# A helical minibinder against a DinB family protein

The binder covers a surface of a DinB family protein from Planctomycetota where helices and loops meet. The helices present leucines, phenylalanines and histidines, flanked by one loop rich in glycine and proline and another carrying polar and aromatic side chains. The starting design is a three-helix minibinder of 82 residues. All structures and outcomes here are computed predictions, and none has been tested in the laboratory.

Target: MSMSTAPAATTPLDHALGIFADTLVWITDAVKDIPDARLAEQPQGNVNHPAWTLSHLNLTAGFLLQLLDETCPDFDPADGAKFGPGSKPVPDLSVHATKETLLRQLTQRHALLDAAIRAKHAAYFDRPSPENLRHFAPTLGRITMFLIASHESYHLGQLMQWRRAAGMTK

Starting design: MSVEEVLEEAKELKDELIEELMDKEKSLEEQKKALKELRKKLKKLIKEFKKQGLHDIEYQDSMMFPAMYYHILKKQIKKQEQ

In silico complex, binder last:
Amino acid sequence: MSMSTAPAATTPLDHALGIFADTLVWITDAVKDIPDARLAEQPQGNVNHPAWTLSHLNLTAGFLLQLLDETCPDFDPADGAKFGPGSKPVPDLSVHATKETLLRQLTQRHALLDAAIRAKHAAYFDRPSPENLRHFAPTLGRITMFLIASHESYHLGQLMQWRRAAGMTK
Amino acid sequence: MSVEEVLEEAKELKDELIEELMDKEKSLEEQKKALKELRKKLKKLIKEFKKQGLHDIEYQDSMMFPAMYYHILKKQIKKQEQ
């Protein structure tokens, strides 16, 4: 009896992972031409600058890894005080890792999330969110969808506005 | 509470949860007690957040972070019980 294999069906989270991969490319391209010395500038009232944005996205990727029962290498809880909501980004590069390090870290966390999400059964994502996150989203799948598709795209939009205010092309 | 007060309390609770998560001086029982009190604060704040009808994505982040840090702290304490 021969065994046949068919391609796995595309799930809603598979489509969101496609957006997640595209968004990483767009974030990387958006910061590639910014001189390192300018990453913490706040032109024309754009408080969230590229160094903060990269740090913040690394923080939320690390959250999602832990929410999905995965280890996040080098996760520092103290980053939430510096790069979480209510932090007040200042034009000070010294509180941030370098652009190269932040991009390498974000790329790694994206890869870990892609692998972790693909490895879980679809039913895993139907689980209720932890009790205190249910006000935000009812299921792990909704939190995951939000963080890999909506949240990063929101911050990419801020980054693109920063580029305009800073006089960058595109 | 005003929107600004809800957001400031969310920031303060987030910072308190981070401090608790990084505290290495407490016994397991002291950690469990602190977790209970932080849960009460978080529940109250979520209720205020919902009452204000805060819909902007940055406001959602403001409540997501304390809830996520609470989740991480709870998992850390449960690991120590094993």

Each variant is built on the current lead, initially the starting design, and compared with it. Substitutions always refer to the binder.

## 1. K11P, E58K, F65I, Y69N

With K11P, E58K, F65I and Y69N, the binder is predicted to bind much more weakly. The model cannot place it reliably, so the new contacts are unknown. In the lead, binder F65 nestles among target H56, L59, T60, F63, G84 and P85, and binder Y69 hydrogen-bonds to the backbone of target P77 and G80. Losing these rings could be costly, but so could a proline in helix 1 or the charge reversal at 58.

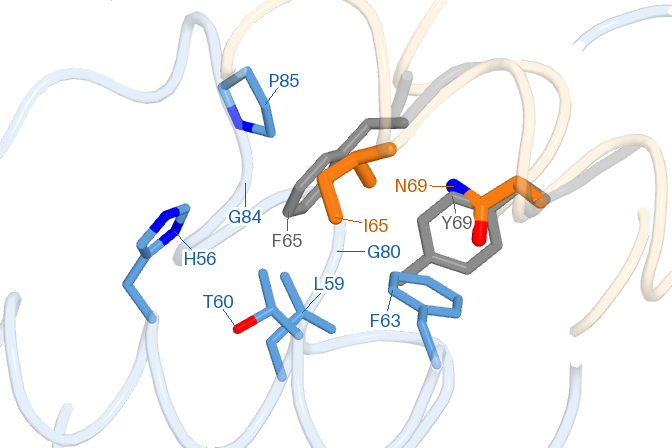
F65I and Y69N near target H56, L59, F63, G80 and P85, with old side chains in gray, new ones in orange and target residues in blue. These views use one predicted model apiece and draw its polar contacts as dashes; the text goes by what most predictions agree on, which may be fewer bonds.

## 2. K11R, E58T, F65Y, I72M

The variant carrying K11R, E58T, F65Y and I72M is predicted to bind more weakly. Binder R11 and M72 keep their predecessors' contacts. Binder T58 still hydrogen-bonds to target Y154 but no longer lies against it, while Y65 adds a hydrogen bond to target T60. Burying that hydroxyl may cost more than the bond returns, though no substitution is isolated.

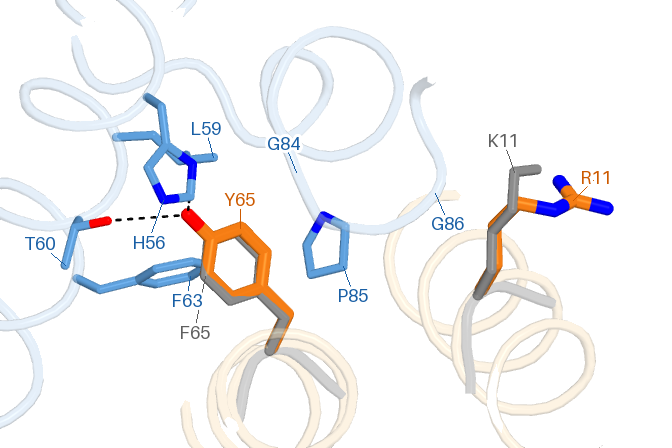
F65Y and K11R beside target H56, L59, T60, F63, P85 and G86.

## 3. L21Y, R39M, L42Q, S62N

Combining L21Y, R39M, L42Q and S62N gives much weaker predicted binding. In helix 2, binder M39 gives up the salt bridge to target E131 and meets N132 instead. Binder Y21 stays on target P77, and N62 only grazes the target. New hydrogen bonds from binder Q42 and the A67 backbone to target N132 do not compensate. The lost charge pair is one possible cause.

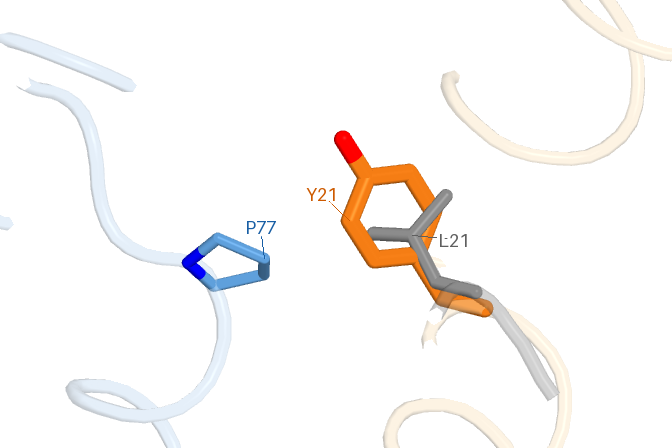
L21Y next to target P77.

## 4. I18A, F49V, D61R, Y69W

I18A, F49V, D61R and Y69W together are predicted to bind much more weakly. The smaller binder A18 and V49 lose target G80 and H135, respectively. Binder R61 drops the hydrogen bond to target H151, and W69 keeps only target G80, without tyrosine's backbone hydrogen bonds. Binder I57 also leaves target F146 and Y154, so the damage appears widespread.

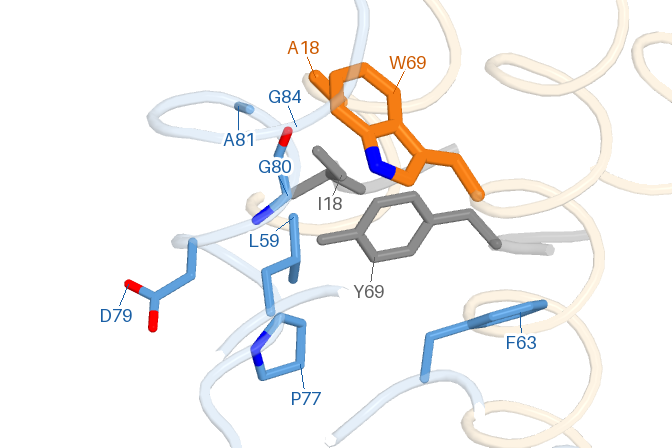
Y69W and I18A with target F63, P77, G80 and A81.

## 5. Q60I

Q60I leaves predicted binding about the same. The isoleucine, in helix 3, keeps target F136 and adds F146. A hydrophobic side chain suits these rings, yet the extra contact brings no clear benefit, and the starting design remains the current lead.

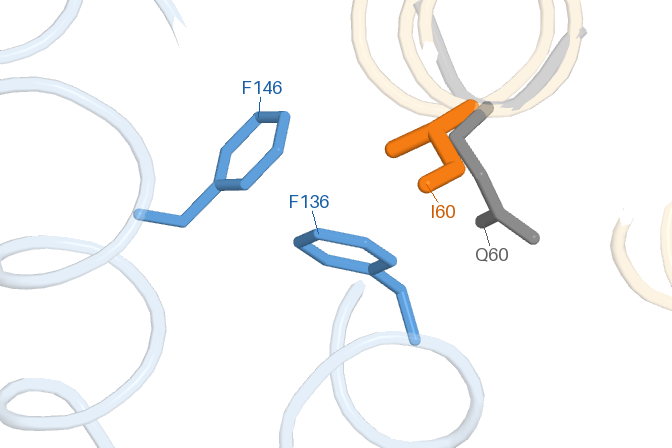
Q60I beside target F136 and F146.

## 6. S62Y

With S62Y alone, the design is predicted to bind more tightly. Serine hardly reaches target P85, whereas tyrosine rests against P85 and G86 and hydrogen-bonds to the G86 backbone. Proline and glycine offer an exposed surface that a flat ring can cover, which probably explains the gain. Binder D61 also acquires a hydrogen bond to target H56. This variant becomes the current lead.

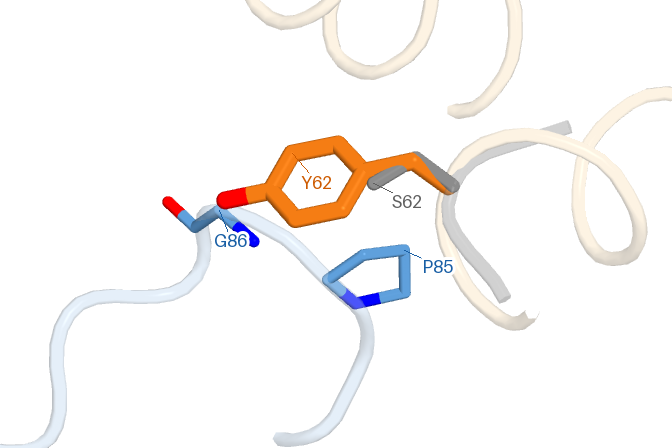
S62Y at target P85 and G86.

## 7. F65S

The single substitution F65S weakens predicted binding. Of the pocket that phenylalanine fills, serine touches only target P85, and binder D61 loses its hydrogen bonds to target H56 and H151. The ring seems both to bury nonpolar surface and to hold its neighbor in position.

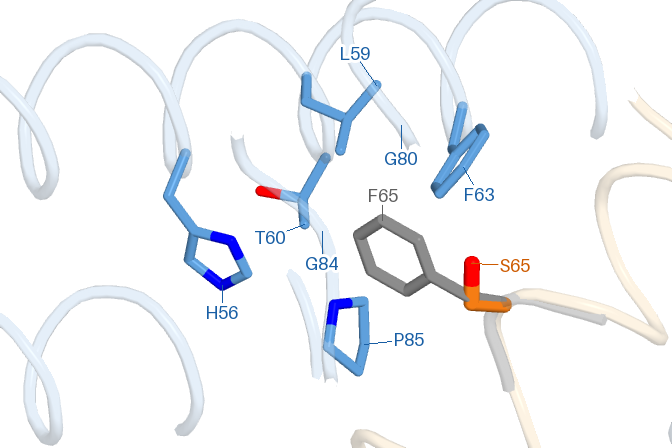
F65S among target H56, L59, T60, F63, G84 and P85.

## 8. K14M, D61E, M63L, Y70W

A variant with K14M, D61E, M63L and Y70W is predicted to bind more tightly. The longer binder E61 hydrogen-bonds to target H155 as well as H56 and H151, a good match of carboxylate to histidines. Binder M14 trades a backbone hydrogen bond for nonpolar contact with target G80, L63 stays on target H135, and W70 skims target E131 and N132. E61 is a plausible contributor but is not tested alone. All four carry forward in the current lead.

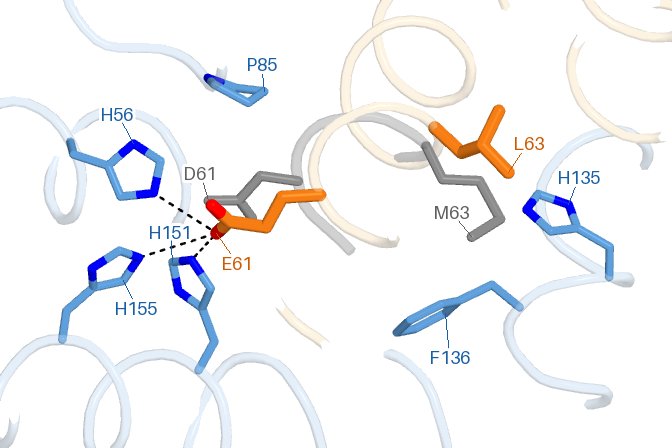
D61E and M63L with target H56, P85, H135, H151 and H155.

## 9. I57M, M68I, I72L

Tighter binding is predicted for I57M, M68I and I72L together. In helix 3, binder M57 keeps target F146 and Y154, I68 keeps target F63, L67 and L133, and L72 retains target Q66 but loses F63. Elsewhere, binder L21 and M22 regain target P77. The contacts do not clearly explain the gain, though the helix may seat better. This design becomes the current lead.

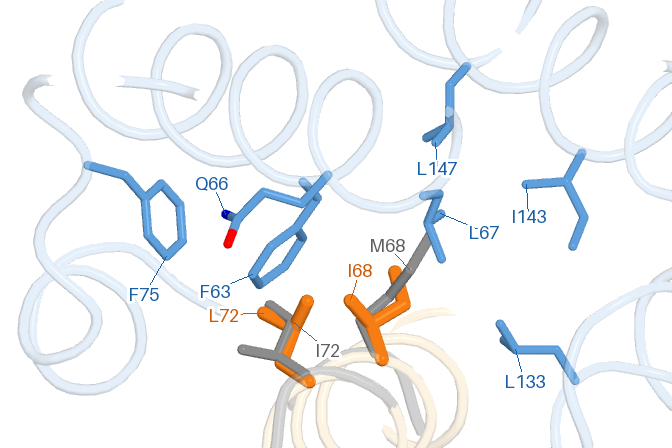
M68I and I72L near target F63, Q66, L67 and L133.

## 10. K74R

K74R makes no appreciable difference to predicted binding. Arginine forms a salt bridge with target E131, which lysine only brushes. Binder R39 and K43 already pair with that glutamate, so another partner may add little. The lead keeps K74.

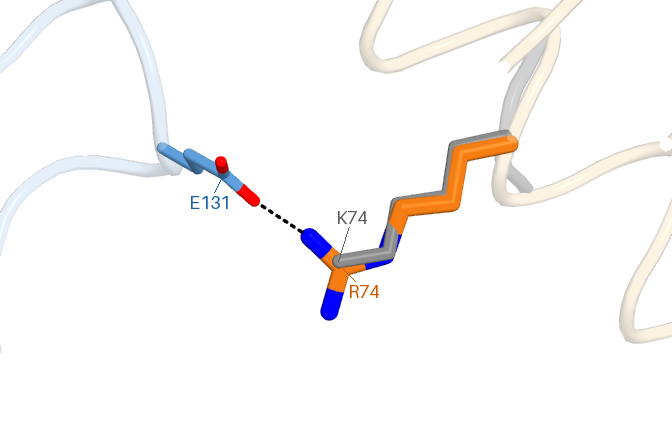
K74R beside target E131.

## 11. K43Q, Y62M, W70H, H71F

The set K43Q, Y62M, W70H and H71F is predicted to bind about as tightly as the current lead, which stays. Binder Q43 loses the salt bridge to target E131, and H70 also leaves that residue. Binder M62 covers target P85 and G86 without a hydrogen bond, while F71 adds target L67. Coverage may matter more than the bond at 62, although gains and losses could be cancelling.

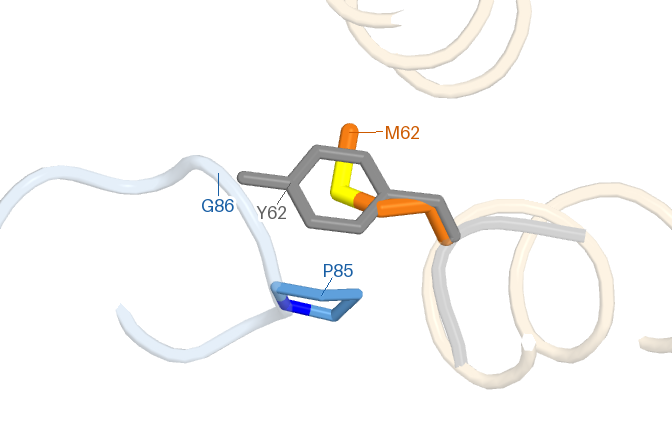
Y62M at target P85 and G86.

## 12. I68T

Predicted binding holds steady with I68T, which is not adopted. Threonine keeps target F63 and L67 but loses L133. Its branched shape resembles isoleucine's, perhaps enough to offset its polarity in this hydrophobic patch.

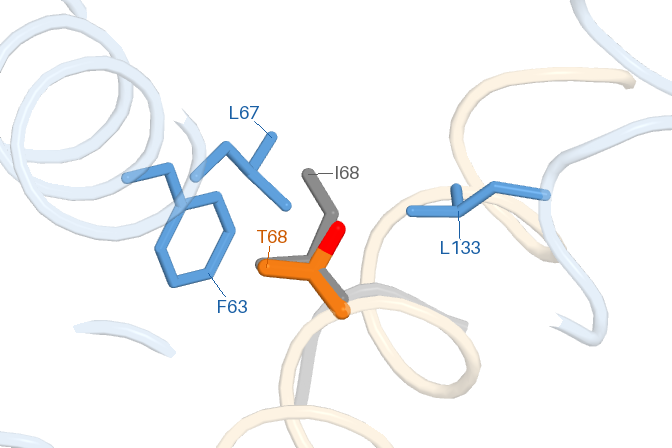
I68T with target F63, L67 and L133.

## 13. I46H

I46H is predicted to bind about equally well. The histidine, in helix 2, keeps target N132 and H135 and adds a hydrogen bond to H135, while binder L63 loses that residue. This polar edge seems to accept either side chain, and the lead keeps I46.

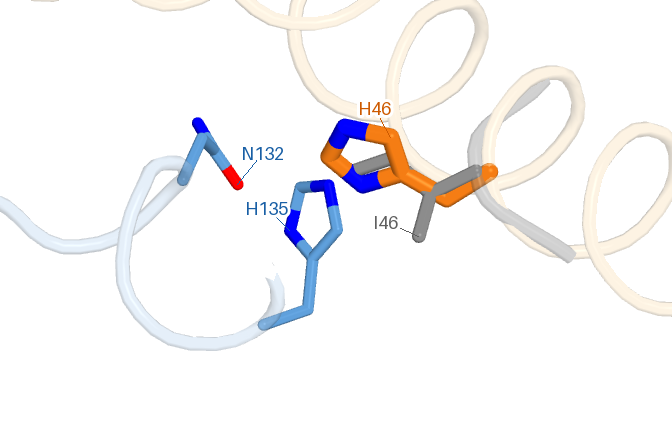
I46H beside target N132 and H135.

## 14. D15M, M22F, E58L, K75R

With D15M, M22F, E58L and K75R, weaker binding is predicted. Binder F22 and R75 preserve the old contacts. Binder M15 gains target A81, but I18 loses it, and L21 leaves target P77. Binder L58 cannot make glutamate's hydrogen bonds to target Y154 and Q158. Either that loss or crowding along helix 1 could be responsible.

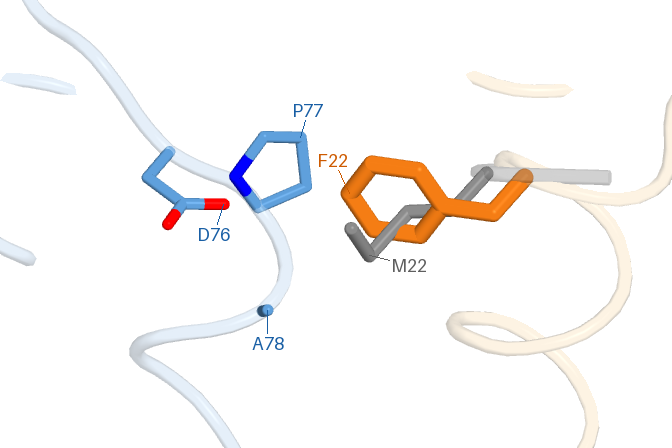
M22F near target D76, P77 and A78.

## 15. D23S, K43Q, W70H

D23S, K43Q and W70H leave predicted binding essentially unchanged, and none is kept. Binder position 23, in a loop, makes no lasting target contact before or after. Binder Q43 holds the hydrogen bond to target N132, but both it and H70 lose target E131. As in variant 11, those contacts appear dispensable.

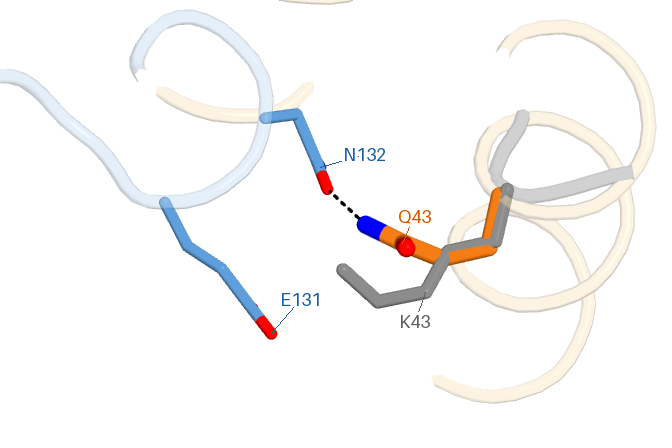
K43Q beside target E131 and N132.

## 16. E58K, A67E, I68L, K75A

The combination of E58K, A67E, I68L and K75A is predicted to bind much more weakly. Binder K58 loses the hydrogen bonds to target Y154 and Q158. Binder A75 gives up a salt bridge to target D69 and a hydrogen bond to the Q66 backbone, and L68 loses target L67. Binder E67 puts a charge against target L133, where alanine sat. Any of these may contribute.

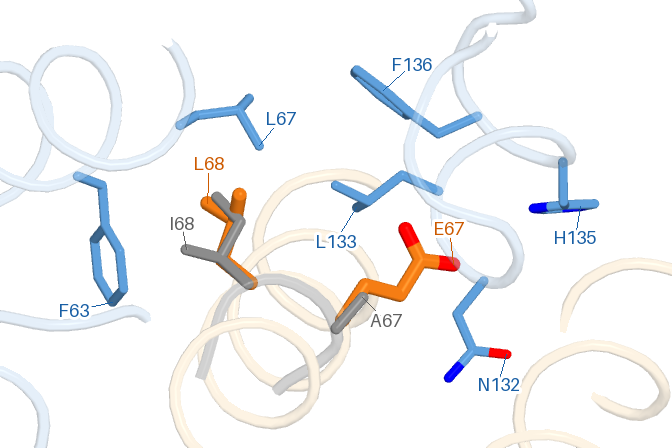
A67E and I68L with target F63, L67, N132 and L133.

## 17. I18L, R39K, K74F

I18L, R39K and K74F sharply weaken predicted binding. Binder L18 shifts from target G80 and A81 toward A78, keeping P77. Binder K39 retains the salt bridge to target E131 but not arginine's close packing, and F74 makes no stable target contact. Binder K43 and I46 also lose interactions with target N132. These modest shifts do not fully explain so large a drop.

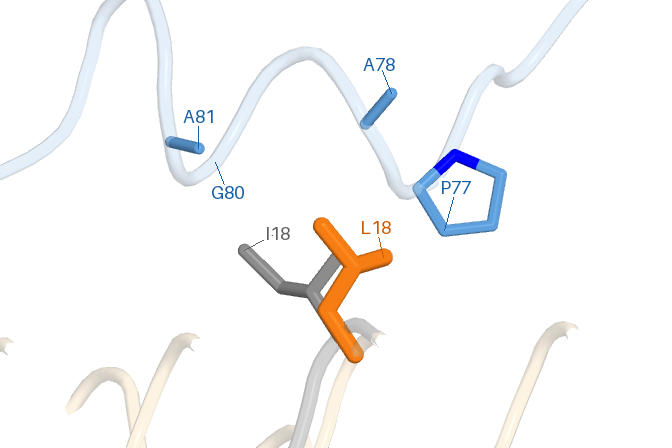
I18L near target P77, A78, G80 and A81.

## What the predictions favor

The best design is variant 9, which carries K14M, I57M, D61E, S62Y, M63L, M68I, Y70W and I72L. Its interface is modelled with confidence, and it is predicted to bind much more tightly than the starting design.

Final design: MSVEEVLEEAKELMDELIEELMDKEKSLEEQKKALKELRKKLKKLIKEFKKQGLHDMEYQEYLMFPAIYWHLLKKQIKKQEQ

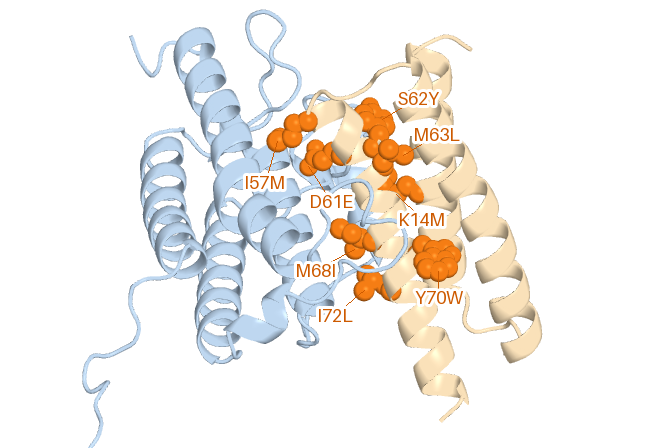
The final complex, with the target in pale blue, the binder in pale orange and side chains that differ from the start as orange spheres.

Binder helix 3 carries most of the interface. The predictions favor phenylalanine at 65, filling the pocket by target L59 and F63, and a large side chain at 62, such as tyrosine, covering target P85 and G86. Single substitutions support both.

Grouped substitutions suggest the rest. They favor binder Y69 against the backbone of target P77 and G80, glutamate at 61 facing the target histidines, and glutamate at 58 for target Y154 and Q158. The best design also has hydrophobic side chains at 57, 64, 68 and 72, alanine at 67, and lysine at 75 opposite target D69. On the other helices, binder I18 and R39 are worth keeping, since every variant replacing either is predicted to bind much more weakly.

Binder positions 43, 46, 60 and 70 tolerate the changes tried, and extra contacts at 46, 60 or 74 bring no clear predicted gain. The predictions argue against shrinking 65 and, less directly, against replacing Y69 or placing a positive charge at 58 or 61.